Designing a minibinder against a Ferroglobus MoaD family protein

A phenylalanine on one of the target's helices, with an arginine right after it, is the most distinctive residue of this site. The target is a MoaD family protein from Ferroglobus, possibly just one domain of it, and the binder is an 87-residue minibinder.

Target sequence: MIKLIVFVKYLGYFSQIIGKREEKVSLDKGATVEVLLQNLAKKYGRKFEEAVASRAFRSAVILVNGEQADMKRKLNHGDNVVISFPMGGGSLRVCPRN

Starting binder: SSSSESLLAAVFLIFMIIVKRSRELGIKVLRIALGPGASDEEAEEIVEEFLSSDRGGYVLAKYLSDEQLERLYDVAREAYIEYERSQ

Folding the sequences together gives this model.
């Protein structure tokens, strides 16, 4: 299989910024968590960038099939990836249009 | 440790955003994070490796201590905010 499909779930503040709870993401075979994050940054642009620049982002957690994963973790077809940021109750910049 | 992996992911993403906006800004930000003993050439070489690698987070972890990674996140975040303000 030349492509992988992974199922991404967004929890907490990131879900609010992205505007969805989950999606399928198609990646090239051999893709890592890092490649997935690059894909999401490209797809969501400024919304993703604002989430990353929030003070809460340092506490981000990435799980692959329930296990905490580093960016070197290779993904397999059908993997479940959870991206969770702590709920940002602070004074983060509000997107001008929802 | 899990907090070290969270830090590295955070730093990777903010630095990637900065470098994609401006390679020169990425070099300046990284130079600051490395500290007063570092040269612009050292920072530039690391940025070049970061851009050419499919493992950019590994590149950062290879050259920066946890303390320098913390500093890189803070400086890169501030640079992002300033860049957005000035556009």
């Amino acid at each position: 299989m030349i492509k992988l499909i992974v199922f991404v779930k967004y929890l907490g503040y990131f879900s609010q910024i992205i505007g969805k709870r989950e999606e399928k993401v198609s990646l090239d075979k051999g893709a890592t968590v890092e490649v997935l994050l690059q894909n999401l940054a490209k797809k969501y642009g400024r919304k993703f960038e604002e989430a990353v620049a929030s003070r809460a982002f340092r506490s981000a957690v990435i799980l692959v099939n329930g296990e905490q994963a580093d960016m070197k973790r290779k993904l397999n077809h059908g993997d479940n990836v959870v991206i969770s940021f702590p709920m940002g109750g602070g004074s983060l910049r509000v997107c001008p249009r929802n | 440790s899990s907090s070290s992996e969270s830090l590295l992911a955070a730093v990777f993403l903010i630095f990637m955003i900065i470098v994609k906006r401006s390679r020169e800004l990425g070099i300046k930000v990284l130079r600051i994070a490395l500290g007063p003993g570092a040269s612009d050439e050292e920072a530039e070489e690391i940025v070049e490796e970061f851009l050419s690698s499919d493992r950019g987070g590994y590149v950062l972890a290879k050259y920066l201590s946890d303390e320098q990674l913390e500093r890189l996140y803070d400086v890169a975040r501030e640079a992002y905010i300033e860049y957005e303000r000035s556009q």

That phenylalanine is the target's Phe57, in a site that mixes nonpolar and charged side chains. All structures and outcomes here are computed, and none has been tested at the bench. Each design makes replacements in the running best binder and is compared with it.

1. S6A and F12W remove a hydroxyl and enlarge an aromatic ring in the binder's first helix. The model cannot place the starting binder reliably, so Ser6 and Phe12 have no known partners. The design is predicted to bind more weakly and is dropped. Its placement is also uncertain, leaving no contacts to explain the result.

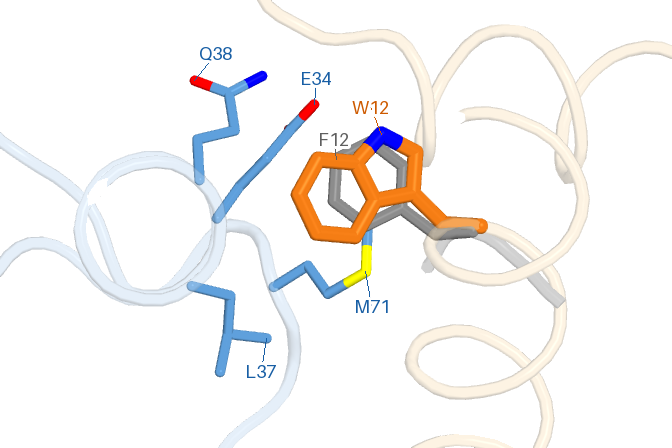
F12W near target Glu34, Leu37, Gln38 and Met71, with the old side chain gray, the new one orange and target residues blue. Dashes in these pictures mark polar contacts in a single prediction; the text follows the consensus of the predictions, so the two can differ.

2. L13Y and G56W put large aromatics in the binder's first and fourth helices, where Leu13 and Gly56 have no dependable contacts to go by. Computed binding goes down, and the starting binder stays. There is still no trustworthy pose, so the structure says nothing about which replacement is responsible.

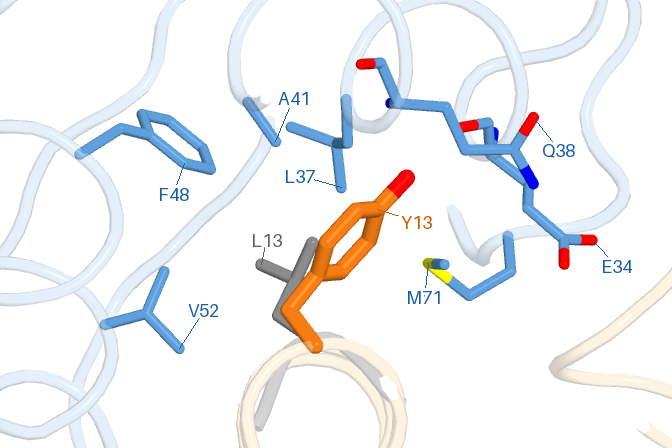
L13Y with target Leu37, Ala41, Phe48 and Val52 among the surrounding residues.

3. A10R swaps a methyl group in the first helix, with no established partner, for a long, positive side chain. This is predicted to improve binding and becomes the running best. The binder now has a credible pose: its Arg10 lies against target Phe57, Arg58 and Ala60 and hydrogen bonds to the backbone of the latter two. Arginine's reach and hydrogen bond donors probably let it anchor the helix there.

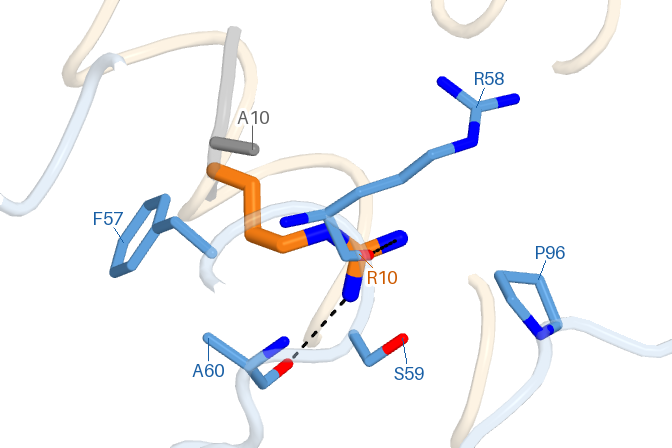
A10R beside target Phe57, Arg58, Ser59 and Ala60.

4. R55E reverses the charge of a binder loop residue that only grazes target Glu34. Computed binding is about the same, so it is not kept. The new glutamate brushes target Glu34 and Lys72, while binder Glu84 comes near the like charge of target Glu49. The loop position seems too peripheral for its charge to matter much.

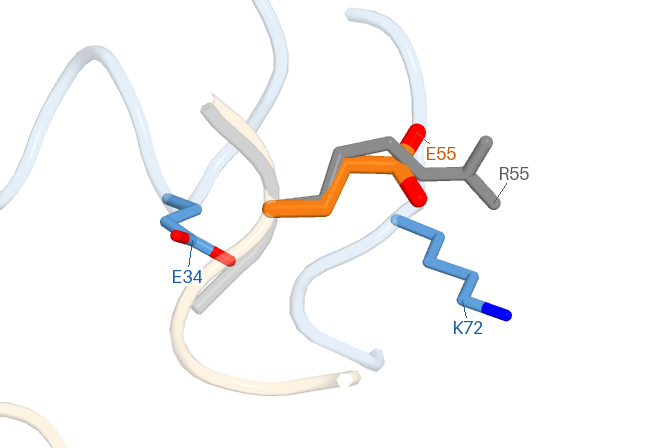
R55E with target Glu34 and Lys72.

5. E5K changes binder Glu5, which rests against target Ala69 and Asp70, putting acid close to acid. The design is expected to be a stronger binder and is carried forward. Lys5 has the same neighbours and forms no salt bridge, so relief of charge repulsion is the likely explanation.

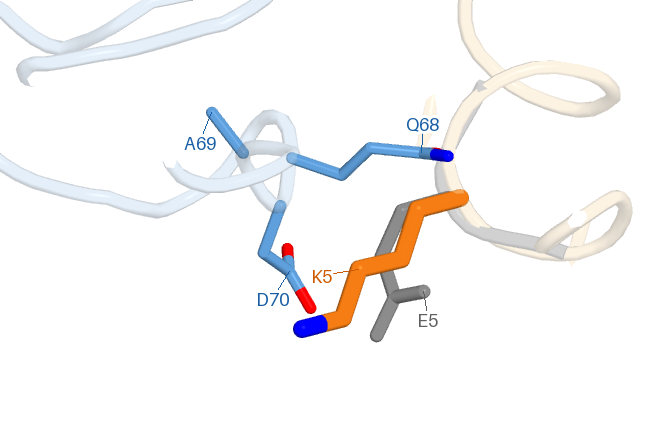
E5K next to target Gln68, Ala69 and Asp70.

6. R10N is combined with R55E. Binder Arg10 contacts target Phe57, Arg58 and Ala60, with bonds to the backbone there, and binder Arg55 skims target Glu34. The pair is predicted to impair binding and is discarded. Asn10 still bonds to that backbone but no longer lies against Arg58. New salt bridges (binder Glu55 to target Lys72, binder Glu70 to target Arg58) and a bond from binder Tyr73 to the target's Ser54 backbone do not compensate. Since R55E alone changed little earlier, losing arginine's length or charge at position 10 is the likelier cause.

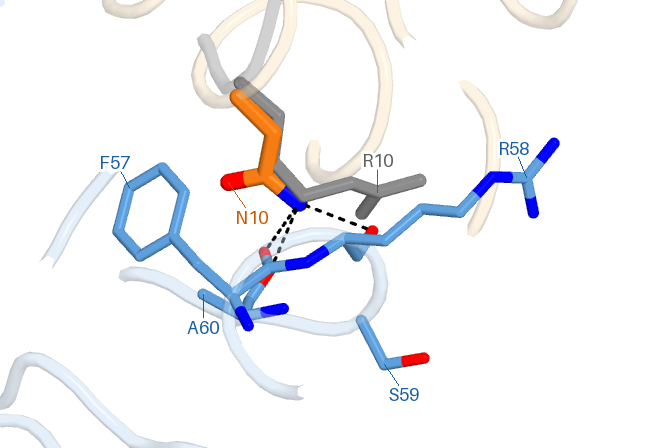
R10N against target Phe57, Arg58, Ser59 and Ala60.

7. F12N and R77K come together. Binder Phe12 touches target Glu34, Gln38 and Met71. Binder Arg77, in the fifth helix, bonds to the backbone of target Ala53 and sits against that residue and the similarly charged target Arg55. By the model, this design is far less likely to bind, and it is dropped. Its pose is no longer reliable. Losing the ring, altering the hydrogen bond donor, or both could be responsible.

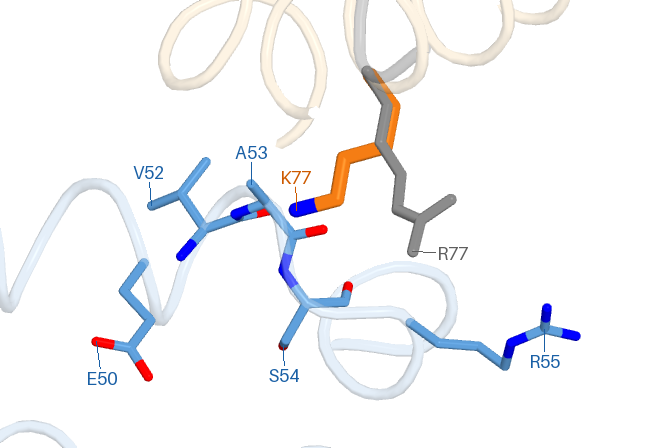
R77K, laid onto the earlier design's pose, near target Val52, Ala53, Ser54 and Arg55.

8. Y73K replaces a fifth-helix tyrosine that lies along target Arg58 and hydrogen bonds to its backbone. Computed binding falls, so Tyr73 stays. The model can no longer settle on a placement. Lysine lacks both the ring and the hydroxyl, and it may bring an unwelcome positive charge up to the target's arginine.

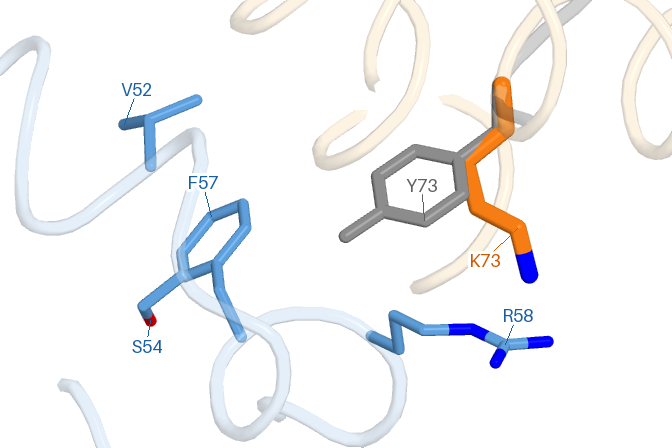
Y73K with target Val52, Ser54, Phe57 and Arg58.

9. I14V trims one carbon from binder Ile14, which nestles against target Val52 and Ala53. The design is expected to be a weaker binder and is set aside. Val14 reaches Val52 but not Ala53, suggesting that this nonpolar spot needs isoleucine's extra length.

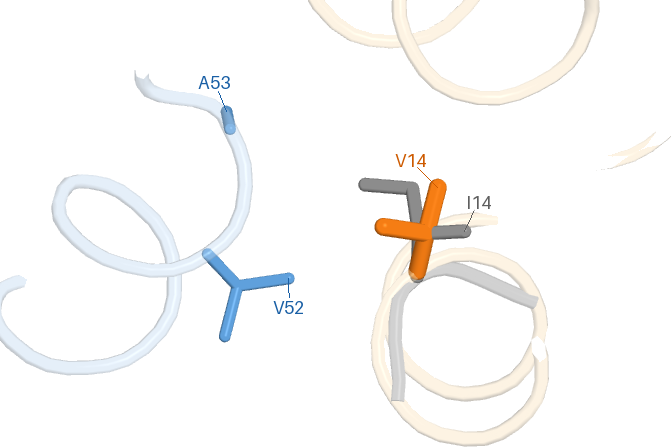
I14V facing target Val52 and Ala53.

10. D54S removes a negative charge from the binder loop, where Asp54 has only glancing contact with target Glu34. Predicted binding hardly moves, and the running best is unchanged. Ser54 of the binder skims target Glu34 and Gln38, and binder Ser6 gains a bond to the target's Ile62 backbone. Like its neighbour, position 54 appears to be at the fringe.

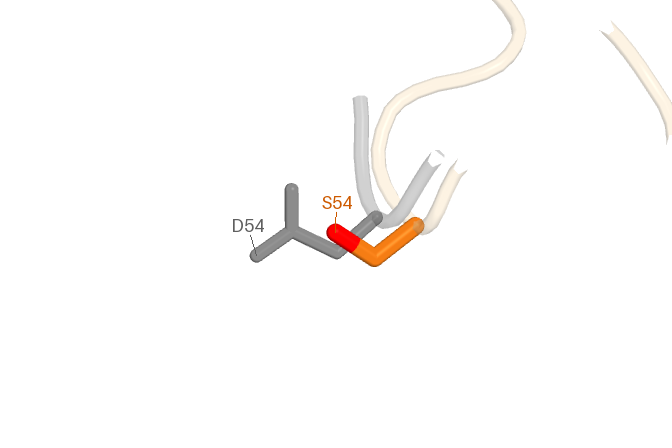
D54S, with no target residue close enough to be drawn.

11. L13T and M16R make the first helix more polar. Binder Leu13 sits among target Leu37, Phe48, Val52 and Phe57, while binder Met16 just reaches target Gln38 and Ala41. The design is predicted to bind far more weakly and is discarded. No dependable pose remains. A small polar residue in leucine's greasy pocket is a plausible cause, though the arginine's share cannot be separated out.

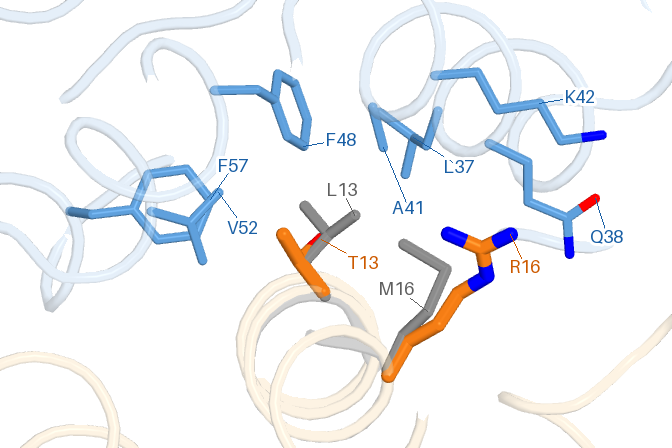
L13T and M16R, laid onto the earlier design's pose, around target Leu37, Gln38, Ala41, Phe48, Val52 and Phe57.

12. A9F and G57A each add nonpolar bulk. Binder Ala9 touches only target Met71, and binder Gly57, in the fourth helix, bonds through its backbone to target Glu34. Computed binding goes up sharply, making this the running best. Binder Phe9 settles among target Leu37, Phe57, Ala60, Val61, Ile62 and Met71, and binder Ala57 keeps the backbone bond while adding contact with Met71. Binder Met16 closes on target Gln38, although binder Lys5, Ser6 and Phe12 give up some packing. Filling a hydrophobic hollow probably explains much of the gain, but neither replacement is tested alone.

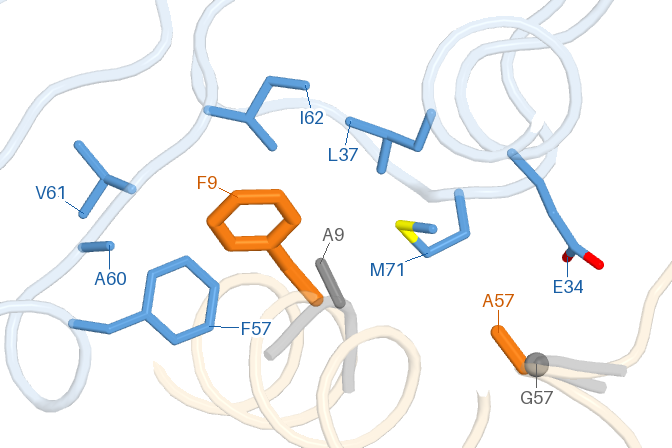
A9F and G57A with target Glu34, Leu37, Phe57, Ala60, Val61, Ile62 and Met71.

13. R10H and I81F introduce two rings. Binder Arg10 holds the target's Arg58 and Ala60 backbone and lies against Phe57, while binder Ile81 is barely in reach of target Ala53. The pair is predicted to impair binding severely and is not kept. Phe81 does meet Ala53, and His10 bonds to the Phe57 and Ala60 backbone, but its bond to Arg58 is gone. Binder Tyr73 also loses its bond to Arg58, and binder Met16 and Arg21 lose packing against target Gln38 and Arg46. A shorter residue at 10 or a bulkier one at 81 may be shifting the whole interface.

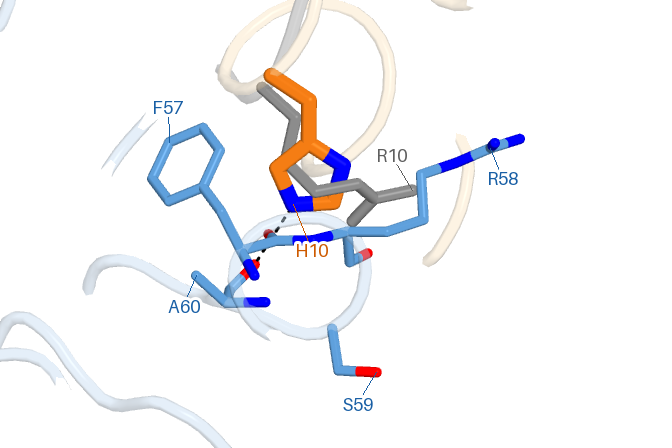
R10H beside target Phe57, Arg58, Ser59 and Ala60.

14. Y73W and R77I alter fifth-helix residues that bond to the target's backbone, Tyr73 at Arg58 and Arg77 at Ala53. The design is expected to be a much weaker binder, and both original residues stay. Trp73 and Ile77 still touch those partners, but neither hydrogen bond survives. Binder Arg10 also lets go of target Ala60, and binder Ser6 loses a bond to target Gln68. Packing alone seems a poor substitute for these polar links.

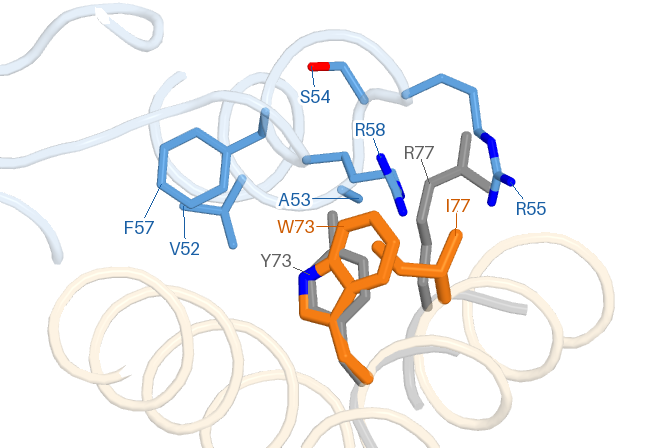
Y73W and R77I along target Ala53, Ser54, Arg55, Phe57 and Arg58.

15. S6A is paired with Y58E. Binder Ser6 hydrogen bonds to target Gln68, and binder Tyr58, in the fourth helix, bonds to target Asp70 and leans on Lys72. The design is predicted to bind more tightly, and both replacements are carried forward. Ala6 only brushes target Ala60, Val61 and Gln68, Glu58 rests against Lys72 without a salt bridge, and binder Arg77 loses its packing with target Ala53. These contacts do not explain the gain. Alanine's preference for helices or an acid near the lysine might help.

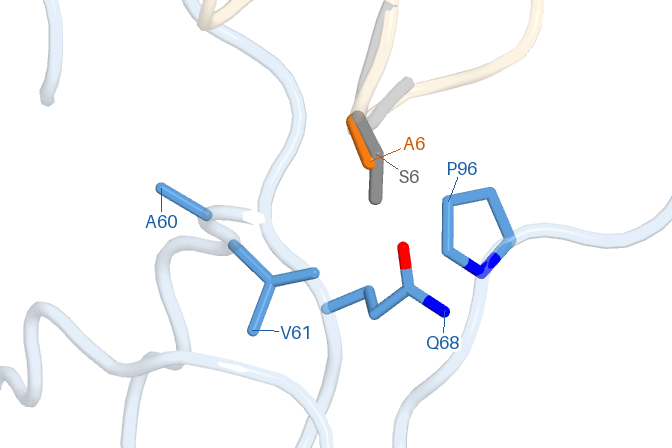
S6A near target Ala60, Val61 and Gln68.

16. A57N puts a larger, polar side chain in place of binder Ala57, which touches target Met71 and bonds through its backbone to target Glu34. Computed binding drops steeply, so alanine stays. Asn57 still meets Met71, but the Glu34 bond disappears, as do the links from binder Arg10 to target Ala60 and binder Glu58 to target Lys72. Binder Phe12 gains contact with target Gln38 and Met71. Glycine and alanine both allow the backbone bond, so the position probably needs to be small.

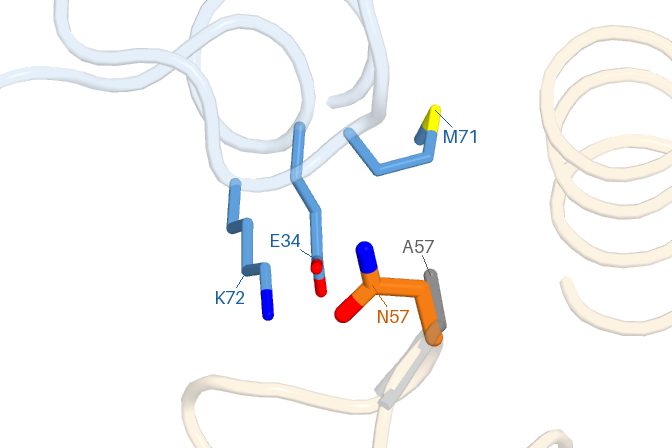
A57N with target Glu34, Met71 and Lys72.

17. F9H substitutes a smaller, polar ring for binder Phe9, which is surrounded by target Leu37, Phe57, Ala60, Val61, Ile62 and Met71. The model makes this design much less likely to bind, and it is dropped. His9 retains only Ile62 and Met71 from that group and bonds to the target's Ala69 backbone. Binder Arg10 and Tyr73 lose bonds to target Ala60 and Arg58 respectively, and Arg10 comes near Arg58's like charge. The hollow appears to need nonpolar filling more than a hydrogen bond.

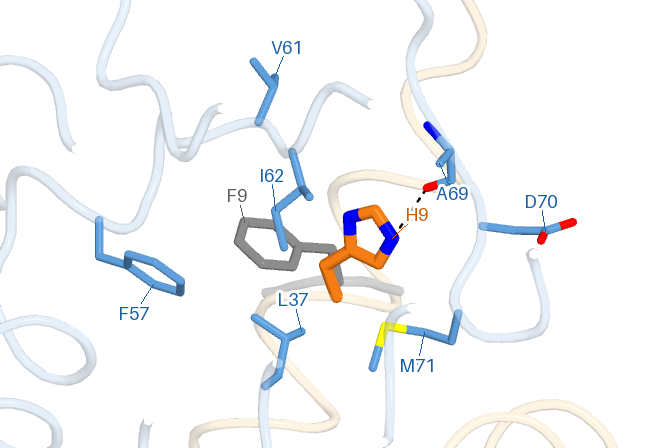
F9H among target Leu37, Phe57, Val61, Ile62, Ala69 and Met71.

18. R77H and E84M both fall in the fifth helix. Binder Arg77 bonds to the target's Ala53 backbone, and binder Glu84 forms a salt bridge with target Arg46 while lying near the like charge of Glu49. Predicted binding is essentially unchanged, so the running best stands. His77 preserves the bond and adds packing with Ala53, and Met84 lies against Arg46. Giving up both an attraction and a repulsion at 84 may roughly cancel out.

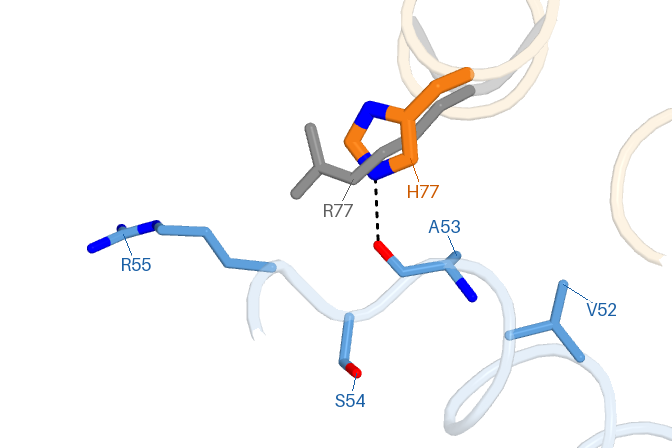
R77H next to target Val52, Ala53, Ser54 and Arg55.

The best overall is design 15, carrying E5K, S6A, A9F, A10R, G57A and Y58E. It has a confidently modelled interface and is predicted to bind far more tightly than the starting binder.

Final binder: SSSSKALLFRVFLIFMIIVKRSRELGIKVLRIALGPGASDEEAEEIVEEFLSSDRGAEVLAKYLSDEQLERLYDVAREAYIEYERSQ

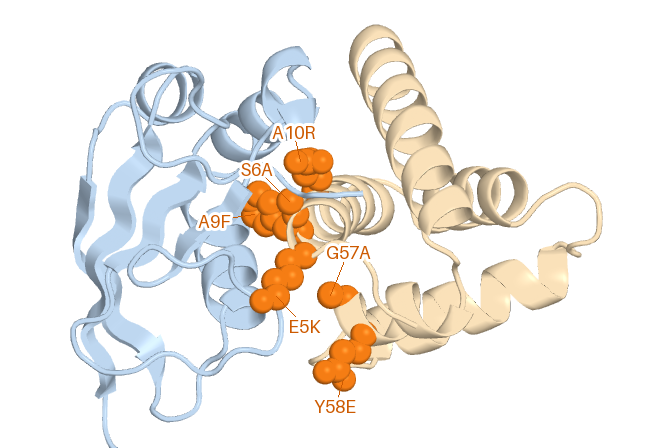
The whole final complex, target pale blue and binder pale orange, with side chains that differ from the start as orange spheres.

For this target, the predictions favor a helix that presents a hydrophobic face to the region around target Phe57. On the binder, that means phenylalanine at 9 for the hollow by target Leu37, Ile62 and Met71, leucine at 13 toward target Phe48 and Val52, and isoleucine at 14 to reach target Ala53.

They also favor hydrogen bonds to the target's backbone around that core: from binder Arg10 to Arg58 and Ala60, from binder Tyr73 to Arg58, and from binder position 77 to Ala53, which histidine can supply as well as arginine. Binder position 57 should stay small so that its backbone can meet target Glu34, and lysine suits position 5 near target Asp70. Binder Arg21, Asp74 and Glu84 form modelled salt bridges with target Glu49, Arg58 and Arg46 respectively, though none is tested alone.

By these predictions, avoid polar or undersized residues in the hydrophobic face, an acid at binder position 5, extra bulk at 57, and replacements that give up the backbone bonds. Changes at binder loop positions 54 and 55 appear to offer little.